The binder, an antibody Fv, covers a patch on a bacterial nuclear transport factor 2 family protein made up of one face of a helix, the neighboring strand and several loops. Exposed nonpolar side chains lie there alongside charged ones.

Target sequence: MILRDWVNSLFAAIDRQDAAAFAAFLAEDARFAFGNLPAVAGRDAIREFVAGFFASIRAVSHSVPDAWQSGDALTCRGEVTYTRHDGSTLTVPFANVLLMAGDRVRDYRIYADTSALYAAQ

Starting design: VH: EVKLVESGGGLVQPGGSLRLACATSGFTFGGYLSSWVRQPPGKALEWLGFIRNKNNDETTEYSASVKGRFTISRDNSQSSLYLQMNTLRAEDSATYYCARRVWLGMQYVEYWGQGTLVTVSA VL: DIVMTQSPSSLAVSAGEKVTMNCKSSQSLSPSEEEVQYLAWYQQKPGQSPKLLIYWALFRASGVPDRFTGSGSGTDFALTISSVQAEDLAVYYCKQSYKGSTFGGGTKLEIK

Predicted starting complex, target first:
């Protein structure tokens, strides 16, 4: 599977808010880190975490124009748009660094500043 | 404003059954985990069990003290959580709370009801 | 089952003092010290429902004043109130959510 097709499949699962399909990209012992949060460890725990996040928003959409792979490291970047339950949106830049173990992601790291998504008050 | 309201508490005899309900009012973003917790008068909080959301197949876990006697269920069409309590004992007398942990962006928020009193007495 | 032990069972302090209360679990609440620690702290004021203060050992819930600080990892956790105020009169509970859930026995805080 070529890199672009793989990246498109990953973000298609995310953008339809399919936590189970997203988790299927992960190794059983994967780690998932969003921004400054501590890593969530294990495929099942990551599925639960991601399902919780998906429930907090109405929709998510990624634009991922750039992706690279060097050895086991896959990097991609673009913009993500979140639609809140009230219909308003937030668009921020993002980057992912993914460390692969075979055809599964072992370490899924997201660099994005979503502090404005649900700011206090 | 999000509110959780428990109902169905009351007086029941030992060996009896009771069904508690927890209704959500106000705007919600959908639940992640829904839990039942009880507190006997003057005593510590005791977790009873939780039910996961539909995306996690609504699986349940229970404390050893109630496993086999209590059943947690939910009705997503009515945003309701239930606790079916069977084979009640005097030590089940407590205020029963529902709680809902919700992911709000990158933070957890927890909503708690005001509690409903269950008294198990001959 | 994971047993949660809180200490002290009660304490009384003057307003403005720093308070630390402890929570110990019978098992680690995480696969490692650098991963999510499944420990929460709750405040229950007299006559009220519990309120979440701290989740994942370290993170304040929305609306919680910054005088409340969680710390610790593995099996040893603490809640610190940097300058106690009159409205902090409550019982404080820790709870693990790593395997099922278990509350500790609580620490009652009184203001002299």
């Amino acid at each position: 599977m070529i890199l672009r097709d793989w990246v498109n499949s990953l973000f298609a699962a995310i953008d339809r808010q399919d936590a189970a399909a997203f988790a299927a990209f992960l190794a059983e012992d994967a780690r998932f880190a969003f921004g400054n949060l501590p890593a969530v460890a294990g495929r099942d725990a990551i599925r639960e975490f991601v399902a919780g996040f998906f429930a907090s928003i109405r929709a998510v959409s990624h634009s991922v124009p750039d992706a690279w792979q060097s050895g086991d490291a896959l990097t991609c970047r673009g913009e993500v748009t979140y639609t809140r339950h009230d219909g308003s949106t937030l668009t921020v830049p993002f980057a992912n660094v993914l460390l692969m173990a075979g055809d599964r992601v072992r370490d899924y790291r997201i660099y994005a500043d979503t502090s404005a998504l649900y700011a206090a008050q | 404003e999000v509110k959780l309201v428990e109902s169905g508490g009351g007086l029941v005899q030992p060996g009896g059954s009771l069904r508690l309900a927890c209704a959500t009012s106000g705007f919600t973003f959908g639940g992640y985990l829904s839990s039942w917790v009880r507190q006997p008068p003057g005593k510590a909080l005791e977790w009873l069990g939780f039910i996961r959301n539909k995306n996690n197949d609504e699986t349940t876990e229970y404390s050893a003290s109630v496993k086999g006697r209590f059943t947690i269920s939910r009705d997503n069409s009515q945003s309701s959580l239930y606790l079916q309590m069977n084979t009640l004992r005097a030590e089940d007398s407590a205020t029963y709370y529902c709680a809902r942990r919700v992911w709000l962006g990158m933070q957890y928020v927890e909503y708690w009801g005001q509690g409903t009193l269950v008294t198990v007495s001959a | 089952d994971i047993v949660m032990t809180q200490s002290p069972s009660s304490l009384a302090v003057s307003a403005g003092e720093k308070v630390t209360m402890n929570c110990k679990s019978s098992q680690s609440l995480s696969p490692s010290e650098e991963e999510v620690q499944y420990l929460a702290w709750y405040q229950q004021k007299p006559g009220q429902s519990p309120k979440l203060l701290i989740y994942w050992a370290l993170f304040r819930a929305s609306g919680v004043p910054d005088r409340f600080t969680g710390s610790g990892s593995g099996t040893d956790f603490a809640l610190t109130i940097s300058s106690v105020q009159a409205e902090d009169l409550a019982v404080y509970y820790c709870k693990q959510s790593y395997k099922g859930s278990t509350f500790g026995g609580g620490t009652k805080l009184e203001i002299k």

All complexes described here are computer models, and the binding outcomes are predicted from them rather than measured. Numbering runs sequentially along each chain. Binder residues are marked VH or VL, and all others belong to the target. Each mutant is built on and compared with the baseline, the best design so far.

VH Asn56, in CDR-H2, rests against Glu48. Would the VH Asn56 to Leu mutant bind the target better or worse than the baseline?

Prediction: Far better, and this mutant becomes the baseline. Leucine lies against Arg47, Glu48 and Ala51, while neighboring VH Asn55 gains hydrogen bonds to the backbone of Gln17 and Ala19 and touches Ala51. Leucine probably suits the nonpolar stems of the charged helix residues and helps seat the loop.

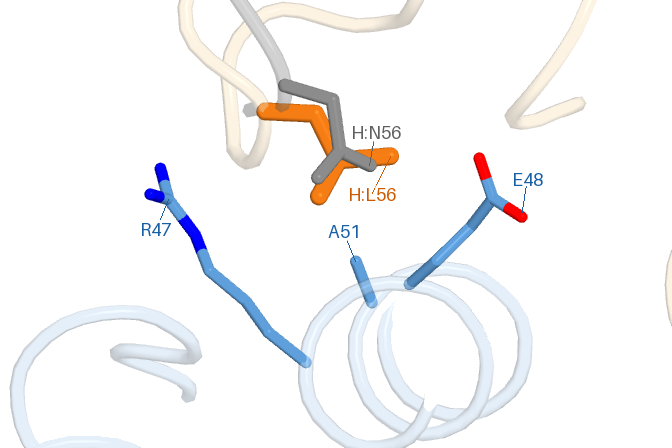
VH Asn56 to Leu beside Arg47, Glu48 and Ala51, with the old side chain gray, the new one orange and target residues blue. The close-ups each come from a single predicted structure, whose polar contacts are dashed; the discussion ignores those that don't recur across predictions.

VH Met106, in CDR-H3, contacts Phe34, Leu37 and Phe53. Suppose it becomes Leu: would that be an upgrade?

Prediction: No, more of a wash, so the baseline stays. Leucine meets the same residues, and VL Pro31 and VL Glu35 add packing against Ala41 and Arg31, respectively. This hydrophobic cluster seems to accept either side chain.

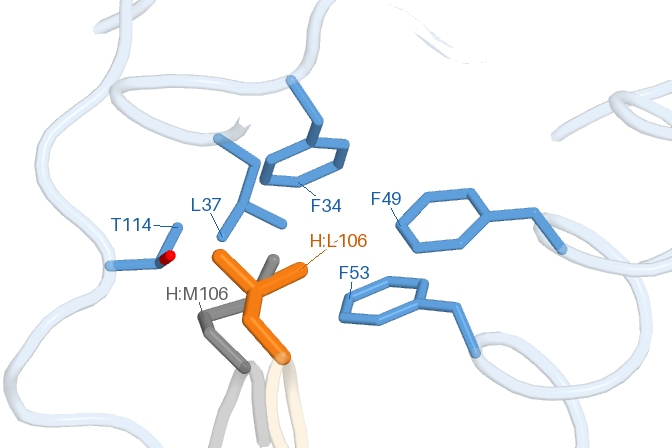
VH Met106 to Leu among Phe34, Leu37, Phe49 and Phe53.

One mutant combines VH Asn55 to Arg, VL Tyr38 to Leu and VL Trp56 to Leu. The asparagine bonds to the backbone of Gln17 and Ala19, the tyrosine grazes Val40 and Ala45, and the tryptophan covers Leu37, Pro38 and Phe49. Better, worse or tie?

Prediction: Far worse. The model finds no reliable placement for the binder. Losing the asparagine's bonds or the tryptophan's broad surface could be responsible, but the changes cannot be separated.

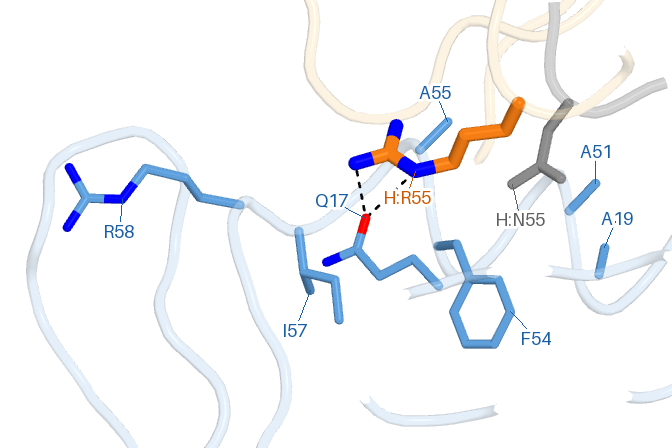
VH Asn55 to Arg near Gln17, Ala19, Ala51 and Ala55.

VH Asn53 lightly touches Ala51 and Ala55, and VH Gly105 brushes Tyr118. VL Val36 sits against Pro38 and Val40, pairing its backbone with Ala39. Would a mutant with VH Asn53 to Ile, VH Gly105 to Leu and VL Val36 to Leu bind better or worse?

Prediction: Far worse, with no dependable binding arrangement. The new side chains may crowd the interface, or the loop may need glycine's flexibility.

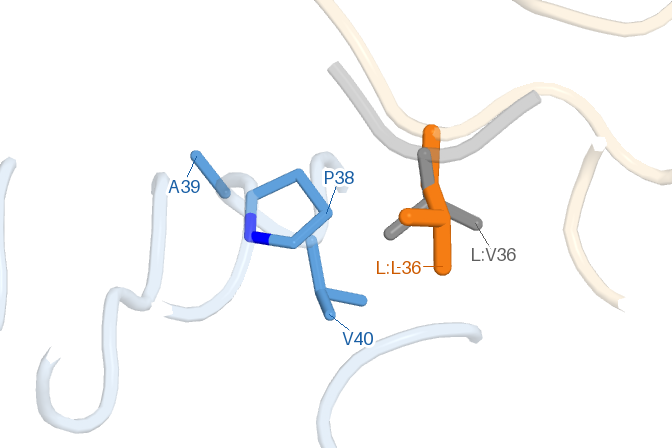
VL Val36 to Leu, laid onto the earlier design's pose, beside Pro38, Ala39 and Val40.

VL Glu35, in CDR-L1, forms a salt bridge with Arg31 and touches Ala39 and Ala41. Would swapping in Val be an upgrade?

Prediction: Yes, an upgrade, and the new baseline. Valine nestles against Arg31, Ala39 and Ala41. VL Glu34 takes over the salt bridge, and VL Ser32 adds a hydrogen bond to Arg31. The alanines likely prefer a small nonpolar neighbor, while the arginine still has its charged partner.

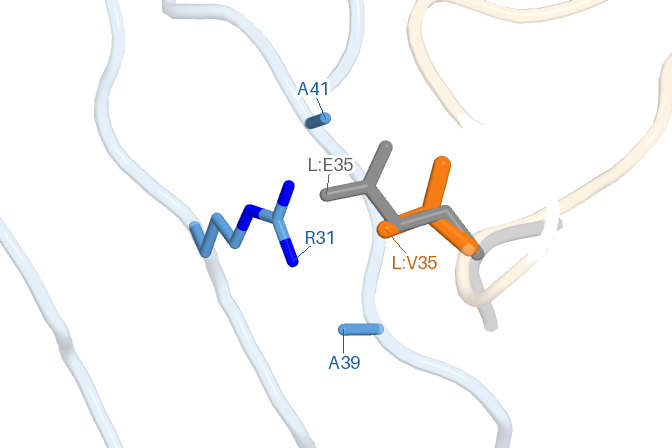
VL Glu35 to Val beside Arg31, Ala39 and Ala41.

VH Asn55 bonds to the backbone of Gln17 and Ala19, and VH Leu56 lies on Arg47, Glu48 and Ala51. How would you tag VH Asn55 to Trp with VH Leu56 to Val: better, worse or tie?

Prediction: Far worse. No trustworthy complex emerges. Tryptophan is probably too bulky to stand in for the amide, and valine has less reach than leucine; either could matter.

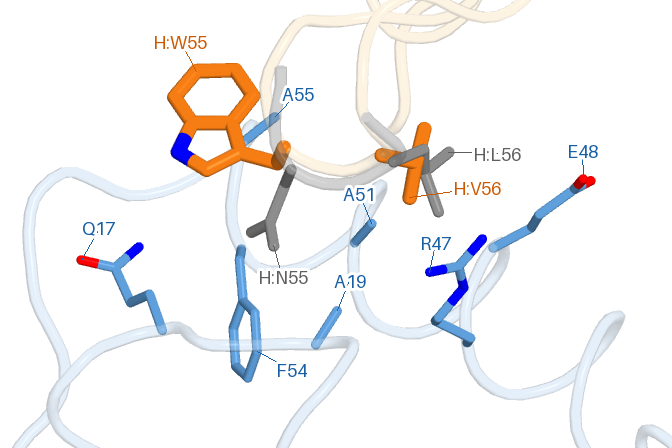
VH Asn55 to Trp and VH Leu56 to Val near Gln17, Ala19, Arg47, Glu48 and Ala51.

VH Phe29 leans on His85, and VH Asp57 makes a salt bridge with Arg47. Would a mutant with VH Phe29 to Leu plus VH Asp57 to Ser bind better or worse?

Prediction: Far worse. Leucine still reaches His85, but serine makes no lasting contact. VH Asn55 trades its bonds to Gln17 and Ala19 for one to the Ala51 backbone, and VH Tyr32 leaves Gly52. A new backbone bond from VH Gly31 to Ala55 does not appear to compensate for what looks like a shift of the VH loops.

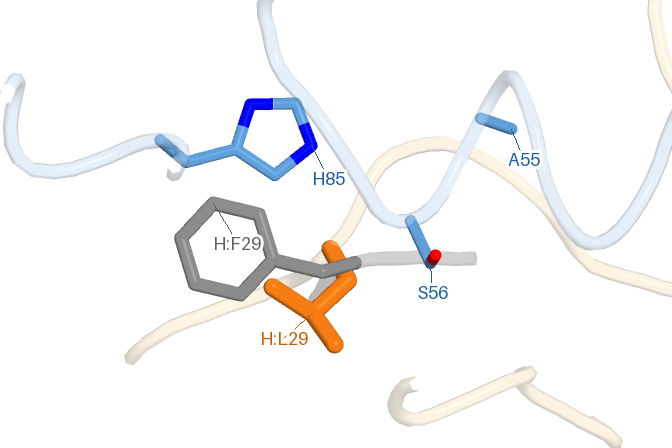
VH Phe29 to Leu near Ala55, Ser56 and His85.

In the present baseline, VH Met106 packs only against Phe34. Would changing it to Leu be an upgrade here?

Prediction: No, about even, and methionine stays. Leucine reaches Phe34, Leu37 and Phe53, and VL Trp56 picks up Leu37. Added contacts need not improve predicted binding.

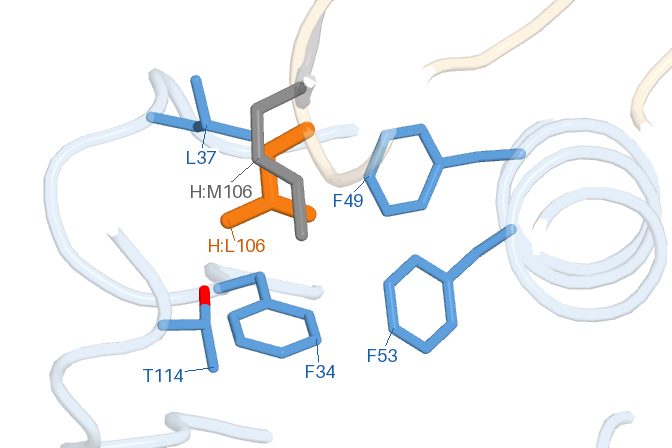
VH Met106 to Leu with Phe34, Leu37, Phe49 and Phe53.

Consider VH Gly30 to Ser, VH Tyr32 to Phe and VL Val35 to Ile. The glycine shares a backbone hydrogen bond with Ala55, the tyrosine rests on Glu48 and Gly52, and the valine meets Arg31, Ala39 and Ala41. Better, worse or tie?

Prediction: Worse. Neither new VH residue holds a stable contact. Isoleucine keeps valine's partners, but VL Ser32 loses its bond to Arg31. Loosening of CDR-H1 from the helix is a plausible cause, though no change is tested alone.

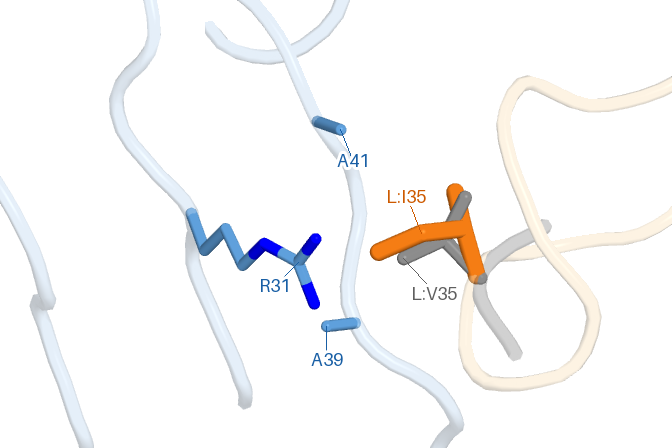
VL Val35 to Ile beside Arg31, Ala39 and Ala41.

VH Leu104 has no persistent target contact in this baseline. Would a mutant with Ile there bind better or worse?

Prediction: Worse. Isoleucine just grazes Tyr118, and VH Met106 gains Leu37. These contacts do not explain the decline; branching next to the backbone may disturb the loop's shape.

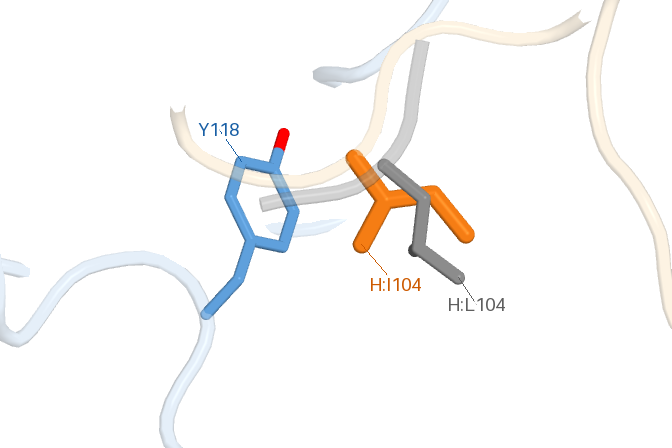
VH Leu104 to Ile near Tyr118.

VH Leu56 sits on Arg47, Glu48 and Ala51. Suppose it returns to Asn: is that an upgrade?

Prediction: No, a large downgrade. Asparagine only skims those residues, and VH Asn55 loses its hold on Gln17, Ala19 and Ala51. This mirrors the forward change and supports the idea that leucine positions its neighbor.

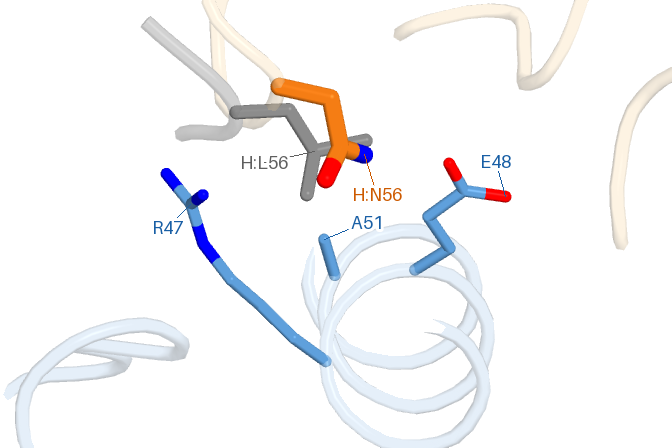
VH Leu56 to Asn beside Arg47, Glu48 and Ala51.

VH Phe29 touches His85, VH Met106 touches Phe34, and VL Glu34 forms a salt bridge with Arg31. Is VH Phe29 to Tyr with VH Met106 to Leu and VL Glu34 to Asp better, worse or a tie?

Prediction: Better, and all three changes enter the baseline. Tyrosine keeps His85, aspartate keeps the salt bridge, and leucine spans Phe34, Leu37 and Phe53. VL Trp56 gains Leu37, while VH Trp103 loses Phe53. Since the leucine alone is neutral, the gain presumably involves the other changes or the combination.

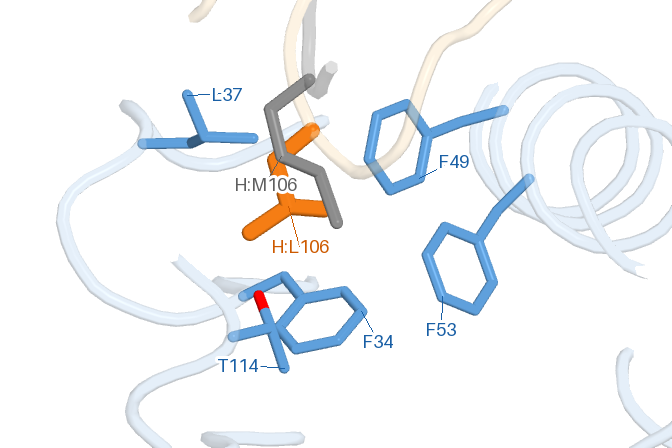
VH Met106 to Leu surrounded by Phe34, Leu37, Phe49 and Phe53.

VH Gly105 lightly touches Phe53, Ser56, Leu117 and Tyr118; VH Leu106 contacts Phe34, Leu37 and Phe53; VL Pro31 meets Ala41. Would a mutant with VH Gly105 to Arg, VH Leu106 to Met and VL Pro31 to Phe bind better or worse?

Prediction: Far worse. Arginine lies against Tyr118 and bonds to its backbone, methionine trades Phe53 for Tyr118, and phenylalanine adds Asp29. However, VH Leu104 loses Tyr118, VL Val35 loses Arg31 and VL Trp56 loses Leu37. The added bulk may displace established packing.

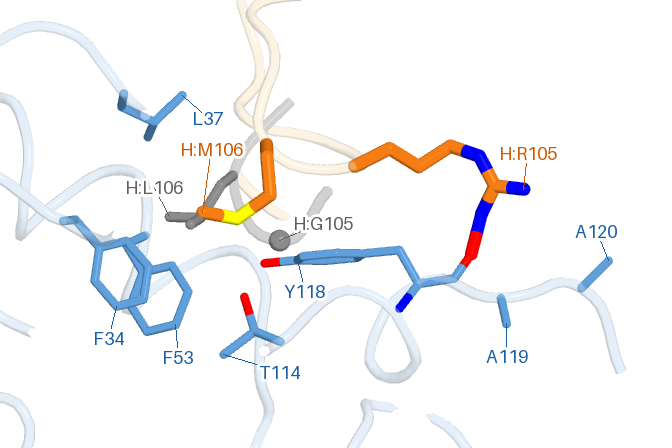
VH Leu106 to Met and VH Gly105 to Arg near Phe34, Leu37, Phe53 and Tyr118.

VH Tyr32 rests on Glu48 and Gly52, and VH Trp103 on Phe49 and Gly52. Would VH Tyr32 to Asp with VH Trp103 to Asn be an upgrade?

Prediction: Yes, an upgrade, and both changes are kept. Aspartate touches Gly52. Asparagine packs against Gly52 and Phe53 and bonds to the Phe49 backbone, while its own backbone bonds to Ser56. VH Asn53 gains a bond to the Ala51 backbone. Smaller residues may let the loops approach the helix where glycine leaves it exposed, though the credit cannot be divided.

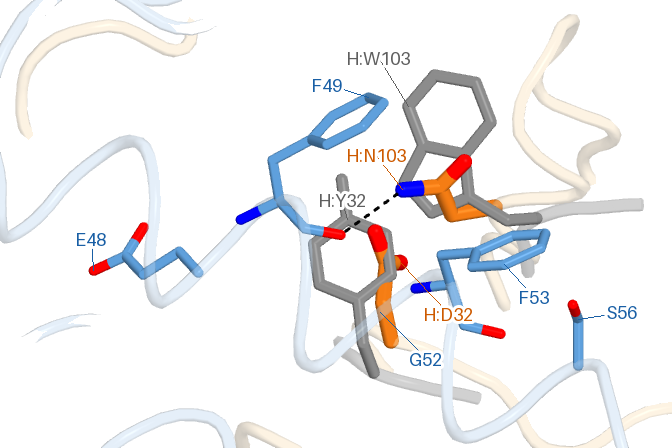
VH Trp103 to Asn and VH Tyr32 to Asp near Glu48, Phe49, Gly52, Phe53 and Ser56.

This mutant is the best overall, with a confidently modeled interface and far better predicted binding than the start. It carries VH Tyr29, Asp32, Leu56, Asn103 and Leu106, plus VL Asp34 and Val35.

Final design: VH: EVKLVESGGGLVQPGGSLRLACATSGFTYGGDLSSWVRQPPGKALEWLGFIRNKNLDETTEYSASVKGRFTISRDNSQSSLYLQMNTLRAEDSATYYCARRVNLGLQYVEYWGQGTLVTVSA VL: DIVMTQSPSSLAVSAGEKVTMNCKSSQSLSPSEDVVQYLAWYQQKPGQSPKLLIYWALFRASGVPDRFTGSGSGTDFALTISSVQAEDLAVYYCKQSYKGSTFGGGTKLEIK

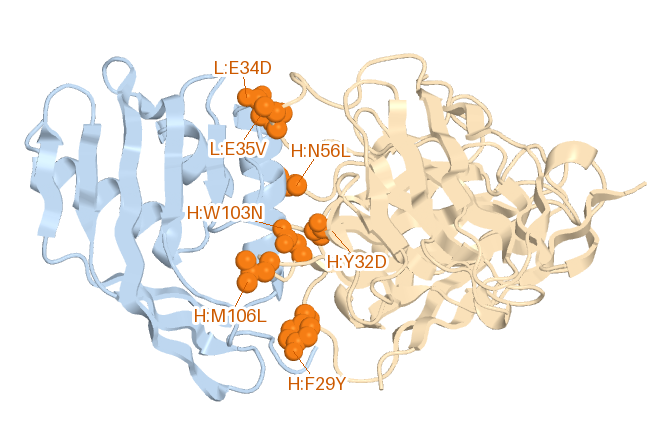
The final complex, with the target pale blue, the binder pale orange and side chains that differ from the start as orange spheres.

The predictions favor leucine at VH 56, over Arg47, Glu48 and Ala51, with VH Asn55 bonding to the target backbone beside it and VH Arg52 pairing with Glu48. Near Gly52 they favor small polar residues at VH 32 and 103, taken together. Phe34 and Leu37 accept leucine or methionine at VH 106, and the best design keeps VL Trp56 and VL Phe59 over Leu37 and Pro38, with VH Tyr29 and VH Leu104 against Tyr118. Around Arg31, the favored arrangement is an acid at VL 34 and valine at VL 35, with VL Val36 pairing its backbone with Ala39.

The clearest changes to avoid are asparagine at VH 56 and isoleucine at VH 104. Enlarging VH Asn55, VH Gly30 or VH Gly105, or removing the acid at VH 57, also accompanies poorer predicted binding, though only in mutants with other changes.